Q: How does a binder grip a site made mostly of loops, where exposed backbone and polar side chains, which water can already satisfy, surround a few greasy patches?

A: It has to replace that water with well-placed hydrogen bonds while covering the nonpolar surface. Here the binder is a nanobody, and the target is a chitin-binding type-3 domain-containing protein from Dielma fastidiosa. All the structures and outcomes that follow are computed, not measured.

Q: Residues are numbered sequentially along each chain, without an antibody scheme.

The target is: MNLVEQARQLRKQWQQLLQANDDTTIIDCEELVDYWDTGMEYAVNDIRKFEGQVYRCVQAHTSQDGWEPSQTPALWAVKHTKNKDKPKPFVQPQGAHDAYMKDEVVLYNDQVYISVMDNNAFSPEAYAQGWKLV

The starting nanobody is: DVQLVESGGGSVQAGGSLRLSCAASGRISSFYAVAWFRQAPGKEREFVVAIILARDIISYADSVKGRFTISVDNAKDTVYLQMNSLKPEDTAVYYCAATNTNTLEEEKIDYWGLGTQVTVSS

This is the structural model for those sequences.
Amino acid sequence: MNLVEQARQLRKQWQQLLQANDDTTIIDCEELVDYWDTGMEYAVNDIRKFEGQVYRCVQAHTSQDGWEPSQTPALWAVKHTKNKDKPKPFVQPQGAHDAYMKDEVVLYNDQVYISVMDNNAFSPEAYAQGWKLV
Amino acid sequence: DVQLVESGGGSVQAGGSLRLSCAASGRISSFYAVAWFRQAPGKEREFVVAIILARDIISYADSVKGRFTISVDNAKDTVYLQMNSLKPEDTAVYYCAATNTNTLEEEKIDYWGLGTQVTVSS
């Protein structure tokens, strides 16, 4: 097995281990998450980072230019964290799969907010009572 | 302009059920979101449930989750709130609200109903 094949096998094993963790743990260790790239075959549940966010593949595909995770909610669901010490920017949910659950946190206008409800699809500005300021 | 008319309120014993209706004079599907709020005497109006219509995202307040169900009948331009396992603390005036934009801030809600009284006795 050459070095390319060995690297491919380790990446596959790492992806399986990563997927066994909750979203907060994965995001806490995002330095170890591979960056999204074009021309790659992605399977459902593959985890990639892109522009400061961590994403889960929701539909198997081969990536191409213009299919970045931030622009393709049909292919990638952004992950949310409950770790208020490492908040991620708010991303407007596009469906039930990427809506914020209770206790998930966001950075919004330089402040940290915690969702007080499940299936929260409103920003702190759009519905302040749906969030608690930290 | 659009009118929202609530109905179905009344008095019920604890543990009972009621179904509220909110009939819109215009097309319900044209709104961004429809929500129910409630206000008990001496308290601020509070969120109960909202549905973002085009995205089919439903958010319940914790106090009603599992007991209340929102549904929409587009053919009748009506939103329903099925309230099961009612408790005395559910006693309030219930208001239907609708927005054209992505907001549930009370001062930014485009249309409010006049409210319907729900009374739950112990």
């Amino acid at each position: 097995m050459n070095l390319v094949e060995q690297a491919r096998q380790l990446r596959k094993q790492w992806q399986q281990l990563l997927q066994a963790n909750d979203d907060t743990t994965i995001i806490d260790c995002e330095e170890l998450v591979d960056y999204w790239d074009t021309g790659m075959e992605y399977a459902v549940n593959d985890i990639r980072k892109f522009e400061g966010q961590v994403y889960r593949c929701v539909q198997a595909h081969t990536s191409q230019d213009g299919w970045e995770p931030s622009q393709t909610p049909a292919l990638w669901a952004v992950k949310h964290t409950k770790n208020k010490d490492k908040p991620k920017p708010f991303v407007q949910p596009q469906g039930a799969h990427d809506a914020y659950m209770k206790d998930e946190v966001v950075l919004y206008n330089d402040q940290v907010y915690i969702s007080v409800m499940d299936n929260n699809a409103f920003s702190p500005e759009a519905y302040a009572q749906g969030w608690k300021l930290v | 302009d659009v009118q929202l008319v609530e109905s179905g309120g009344g008095s019920v014993q604890a543990g009972g059920s009621l179904r509220l209706s909110c009939a819109a004079s215009g097309r319900i599907s044209s709104f961004y979101a429809v929500a129910w709020f409630r206000q008990a005497p001496g308290k601020e109006r509070e969120f109960v449930v909202a549905i973002i219509l085009a995205r089919d995202i439903i958010s319940y307040a914790d106090s009603v989750k599992g007991r209340f169900t929102i549904s929409v009948d587009n053919a009748k331009d009506t939103v329903y709130l099925q309230m099961n396992s009612l408790k005395p603390e559910d006693t309030a005036v219930y208001y239907c609200a609708a927005t054209n934009t992505n907001t549930l801030e009370e001062e930014k809600i485009d249309y409010w109903g006049l409210g319907t009284q729900v009374t739950v006795s112990s």

Each step edits the template, meaning the best design so far. The first makes R55L and E105N. In the binder's CDR2, Arg55 hydrogen-bonds to and rests against target Gln94; in CDR3, Glu105 bonds to the backbone of target Ala126 and Ala128. True or false: predicted binding changes very little.

A: False; it improves, and this becomes the template. Leu55 still lies against Gln94, while Asn105 adds a bond to the backbone of target Glu125. A neutral amide may suit this acidic neighbor better than a carboxylate, though neither edit can take sole credit.

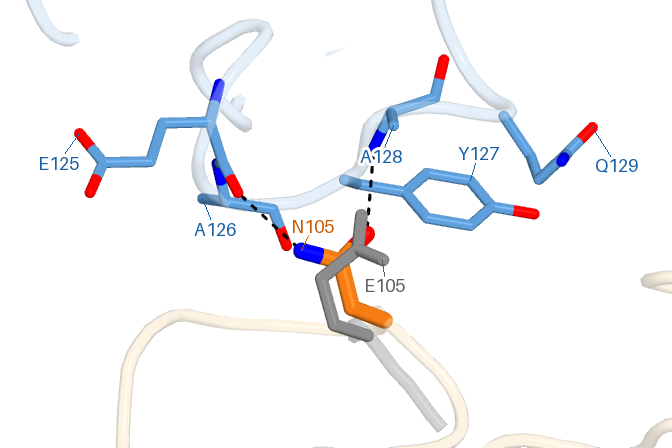
E105N beside target Glu125, Ala126 and Ala128, with the old side chain gray, the new one orange and target residues blue. Each close-up shows one of several predicted models, with close polar atoms joined by dashes; some don't hold up in repeat predictions, and the text doesn't count them.

Q: Binder Tyr32, in CDR1, grazes target Gln92 and Phe122. Ser59, in CDR2, bonds to the backbone of target Asp118 and touches Asn119. Do Y32V and S59N make a better predicted binder?

A: No, a far worse one. No reliable complex emerges, and either edit could be responsible.

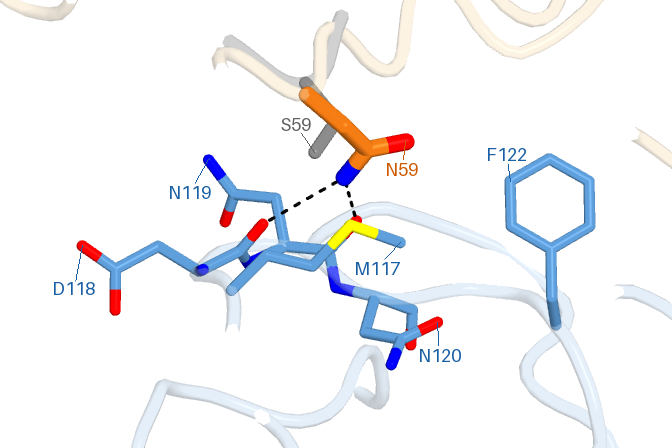
S59N near target Met117, Asp118 and Asn119.

Q: What's the likely effect of L55T, where leucine leans on target Gln94?

A: Likely no real change, so the template stays. Threonine leans on Gln94 too, suggesting that a smaller, more polar side chain can do this job.

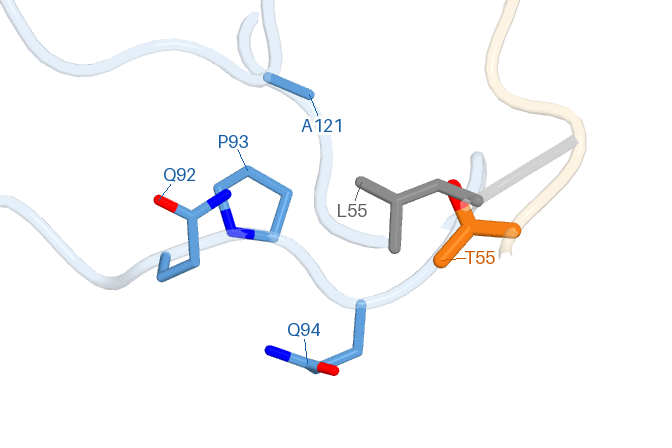
L55T beside target Gln94.

Q: The next step pairs L55F, at that Gln94 contact, with N105D, where asparagine bonds to the backbone of target Glu125, Ala126 and Ala128. True or false: modelled binding hardly moves.

A: False; it deteriorates sharply, leaving no credible pose. The ring's bulk, the new charge or both could be at fault.

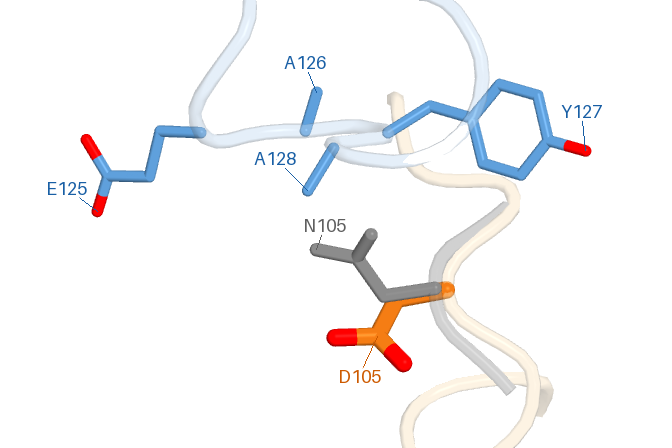
N105D near target Glu125, Ala126 and Ala128.

Q: Does Y32N alone, replacing the ring that brushes target Gln92 and Phe122, improve predicted binding?

A: No, it makes it far worse, with no dependable placement. Such light contacts don't explain that; the tyrosine may instead support the nanobody's own loops.

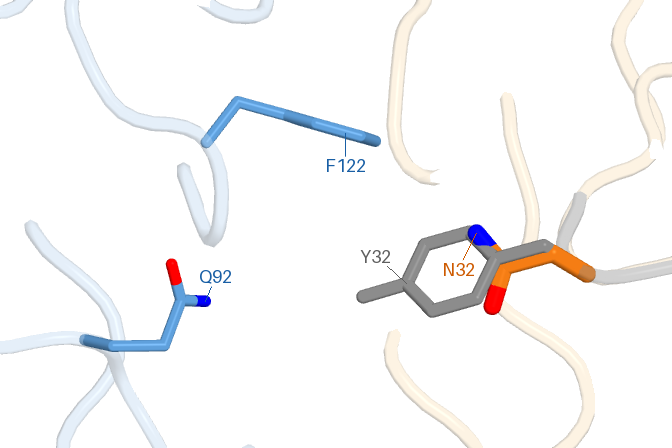
Y32N near target Gln92 and Phe122.

Q: Binder Ile58, in CDR2, bonds through its backbone to target Asn119. Asn102, in CDR3, bonds to target Gln92 and touches Phe122. What's the likely effect of I58T with N102W?

A: Likely a loss in binding. Thr58 keeps the backbone bond, and Trp102 touches Phe122 but drops the bond to Gln92. That missing bond is a plausible cause, although the edits aren't separated.

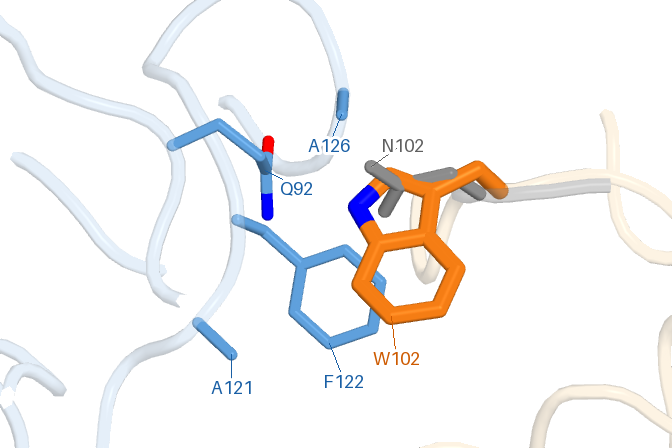
N102W beside target Gln92 and Phe122.

Q: Now take N105D by itself, at the amide facing the backbone of target Glu125, Ala126 and Ala128. True or false: predicted binding stays much the same.

A: False; it deteriorates. Only a backbone-to-backbone bond with Ala126 remains. Aspartate cannot donate side-chain hydrogen bonds to carbonyls, and Glu125 may repel it. The loss is milder than with L55F included, so phenylalanine probably added harm there.

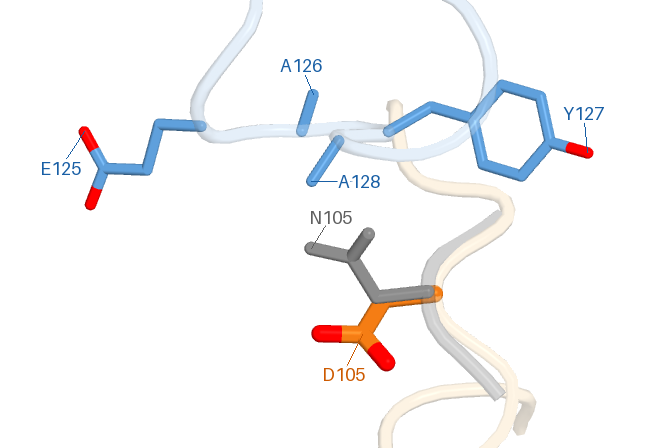
N105D beside the target stretch from Glu125 to Ala128.

Q: Binder Thr103, in CDR3, hydrogen-bonds to the backbone of target Ala126. Is T103K expected to make a better binder?

A: No, a much worse one. Lysine touches Ala126 without that bond, and binder Asn102 loses hold of target Gln92 and Phe122. A long, flexible chain seems a poor substitute for a short hydroxyl.

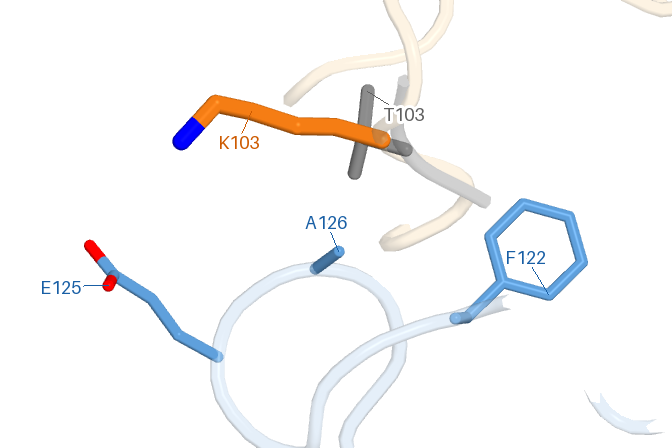
T103K near target Glu125 and Ala126.

Q: Binder Leu104, in CDR3, nestles against target Phe122 and Tyr127 and pairs backbones with Ala126. What's the likely effect of L104Y?

A: Likely a large loss, with no convincing complex. The space beside those rings may fit leucine but not a longer, rigid phenol.

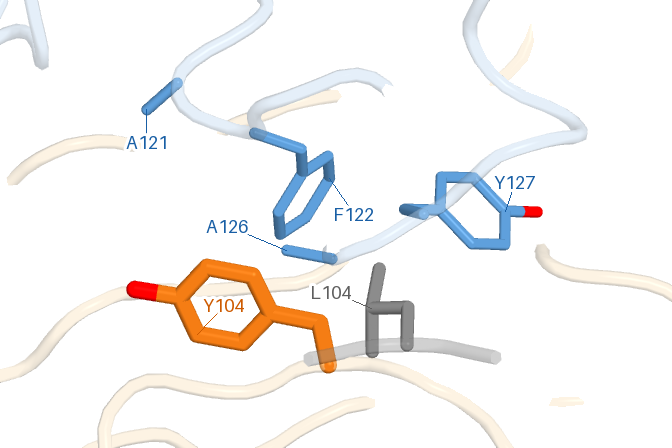
L104Y near target Phe122 and Tyr127.

Q: T103I changes the threonine bonded to target Ala126's backbone. True or false: computed binding changes very little.

A: False; it falls steeply, and no trustworthy pose is found. Isoleucine is branched like threonine but larger and without a hydroxyl, which again points to a need for a small hydrogen-bonding side chain.

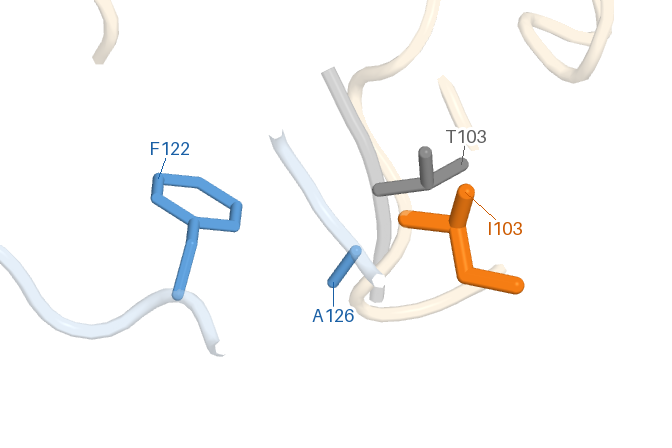
T103I near target Phe122 and Ala126.

Q: Binder Leu55 rests on target Gln94, and Leu104 on Phe122 and Tyr127. Do L55G and L104I improve predicted binding?

A: No, they make it far worse. Gly55 scarcely reaches Gln94, while Ile104 keeps leucine's partners, including the Ala126 backbone bond. Glycine may loosen CDR2, or isoleucine's branching may fit poorly; the contacts don't settle which.

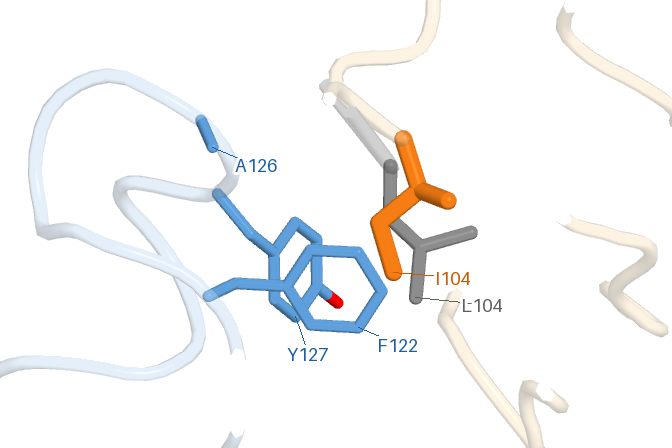
L104I beside target Phe122, Ala126 and Tyr127.

Q: What's the likely effect of S59R, where serine bonds to target Asp118's backbone and touches Asn119?

A: Likely a heavy loss, without a reliable pose. Arginine might seem a partner for Asp118, but serine sits close against the target's backbone, probably leaving little room. Crowding could apply to S59N too.

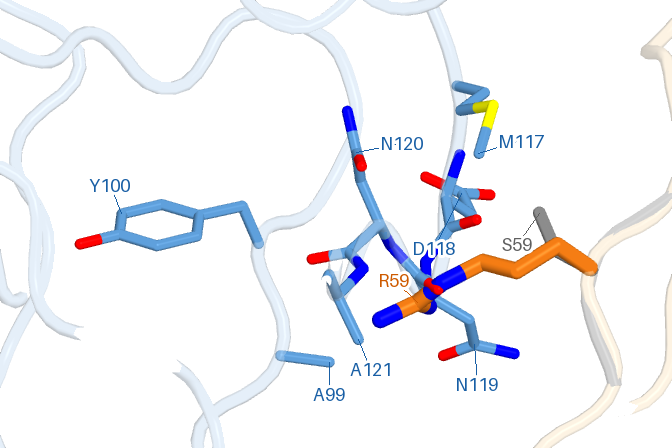
S59R laid onto the template's pose, near target Asp118 and Asn119.

Q: Y32I replaces the ring skimming target Gln92 and Phe122, and I57T replaces a CDR2 isoleucine lying over target Gly95, Ala96 and Asn119. True or false: predicted binding is little affected.

A: False; it deteriorates greatly, and no pose is convincing. Losing Tyr32 could be enough, as Y32N suggests, so this says little about threonine at 57.

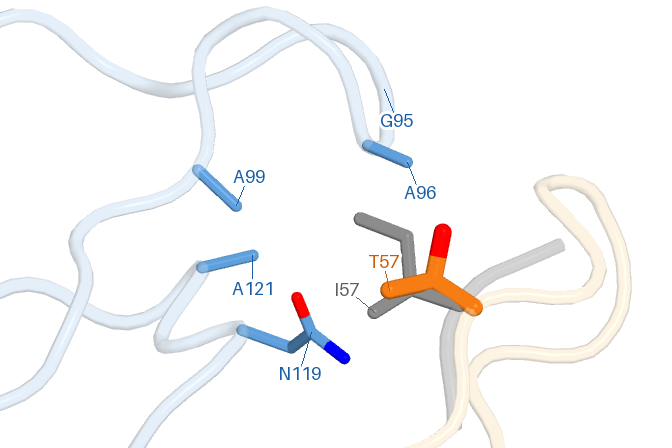
I57T laid onto the template's pose, near target Gly95, Ala96 and Asn119.

Q: Binder Ser59 meets target Asp118 and Asn119, and Asn102 meets Gln92 and Phe122. Do S59N and N102A make a better modelled binder?

A: No, a far worse one, with no credible arrangement. Alanine cannot make a side-chain bond to Gln92, and asparagine may crowd position 59, but their shares of the loss are unknown.

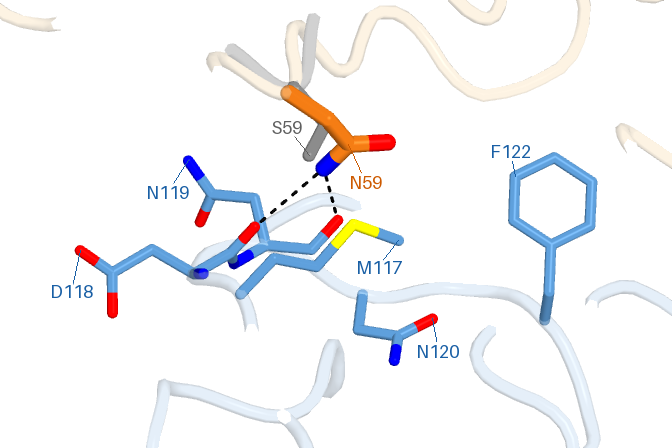
S59N near the target loop from Met117 to Asn120.

Q: What's the likely effect of T103Y, at the threonine bonded to target Ala126?

A: Likely a large loss. Tyrosine lies against target Glu125 and Ala126, but the hydrogen bond is gone, as is binder Asn105's bond to Ala126. Its hydroxyl probably sits too far out to stand in for threonine's.

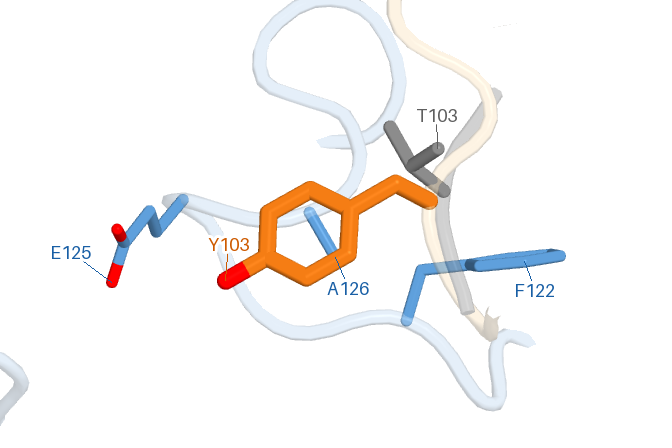
T103Y beside target Glu125 and Ala126.

Q: Binder Ile52, in CDR2, presses on target Phe122. True or false: I52V changes predicted binding very little.

A: False; it improves, and this becomes the template. Valine still presses on Phe122, and a few contacts elsewhere disappear, so the contacts don't explain the gain. A slightly smaller side chain may sit more easily against the ring.

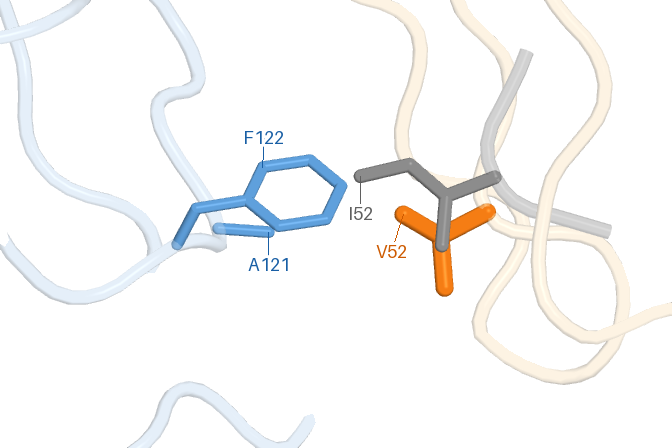
I52V beside target Ala121 and Phe122.

Q: Which design comes out best overall?

A: The one carrying R55L, E105N and I52V. It is predicted to bind far better than the start, with moderate confidence in the modelled interface.

Its sequence is: DVQLVESGGGSVQAGGSLRLSCAASGRISSFYAVAWFRQAPGKEREFVVAIVLALDIISYADSVKGRFTISVDNAKDTVYLQMNSLKPEDTAVYYCAATNTNTLNEEKIDYWGLGTQVTVSS

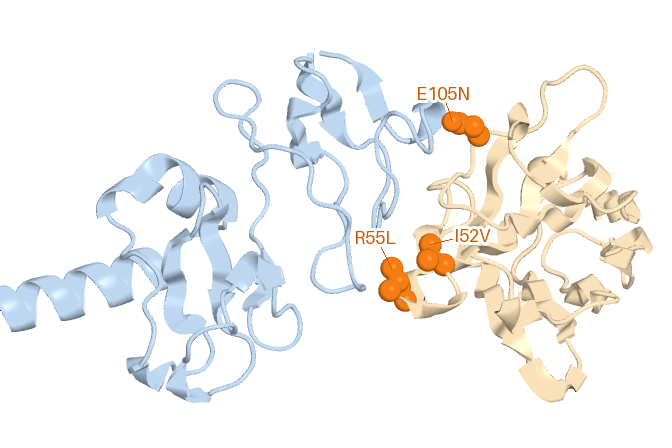
The final complex, with the target pale blue, the binder pale orange and side chains that differ from the start as orange spheres.

Q: What does this target want from a binder?

A: The predictions favor a CDR3 that hydrogen-bonds to the target's backbone around Ala126, with threonine at binder position 103 and asparagine rather than aspartate at 105. They favor modest aliphatic side chains against the target's rings: Val52 on Phe122, and Leu104 on Phe122 and Tyr127. Leucine or threonine serves at 55, against Gln94. Small Ser59 and the ring of Tyr32 look worth keeping, as does, less certainly, Asn102's bond to Gln92.

The binder's framework also contributes in the model, though no step tests it: Phe47 covers target Met117 and Tyr127, while Asp62 and Lys65 form salt bridges with target Lys102 and Asp118. The edits to avoid are those that add bulk at 59, 103 or 104, put a negative charge at 105, or remove the tyrosine at 32.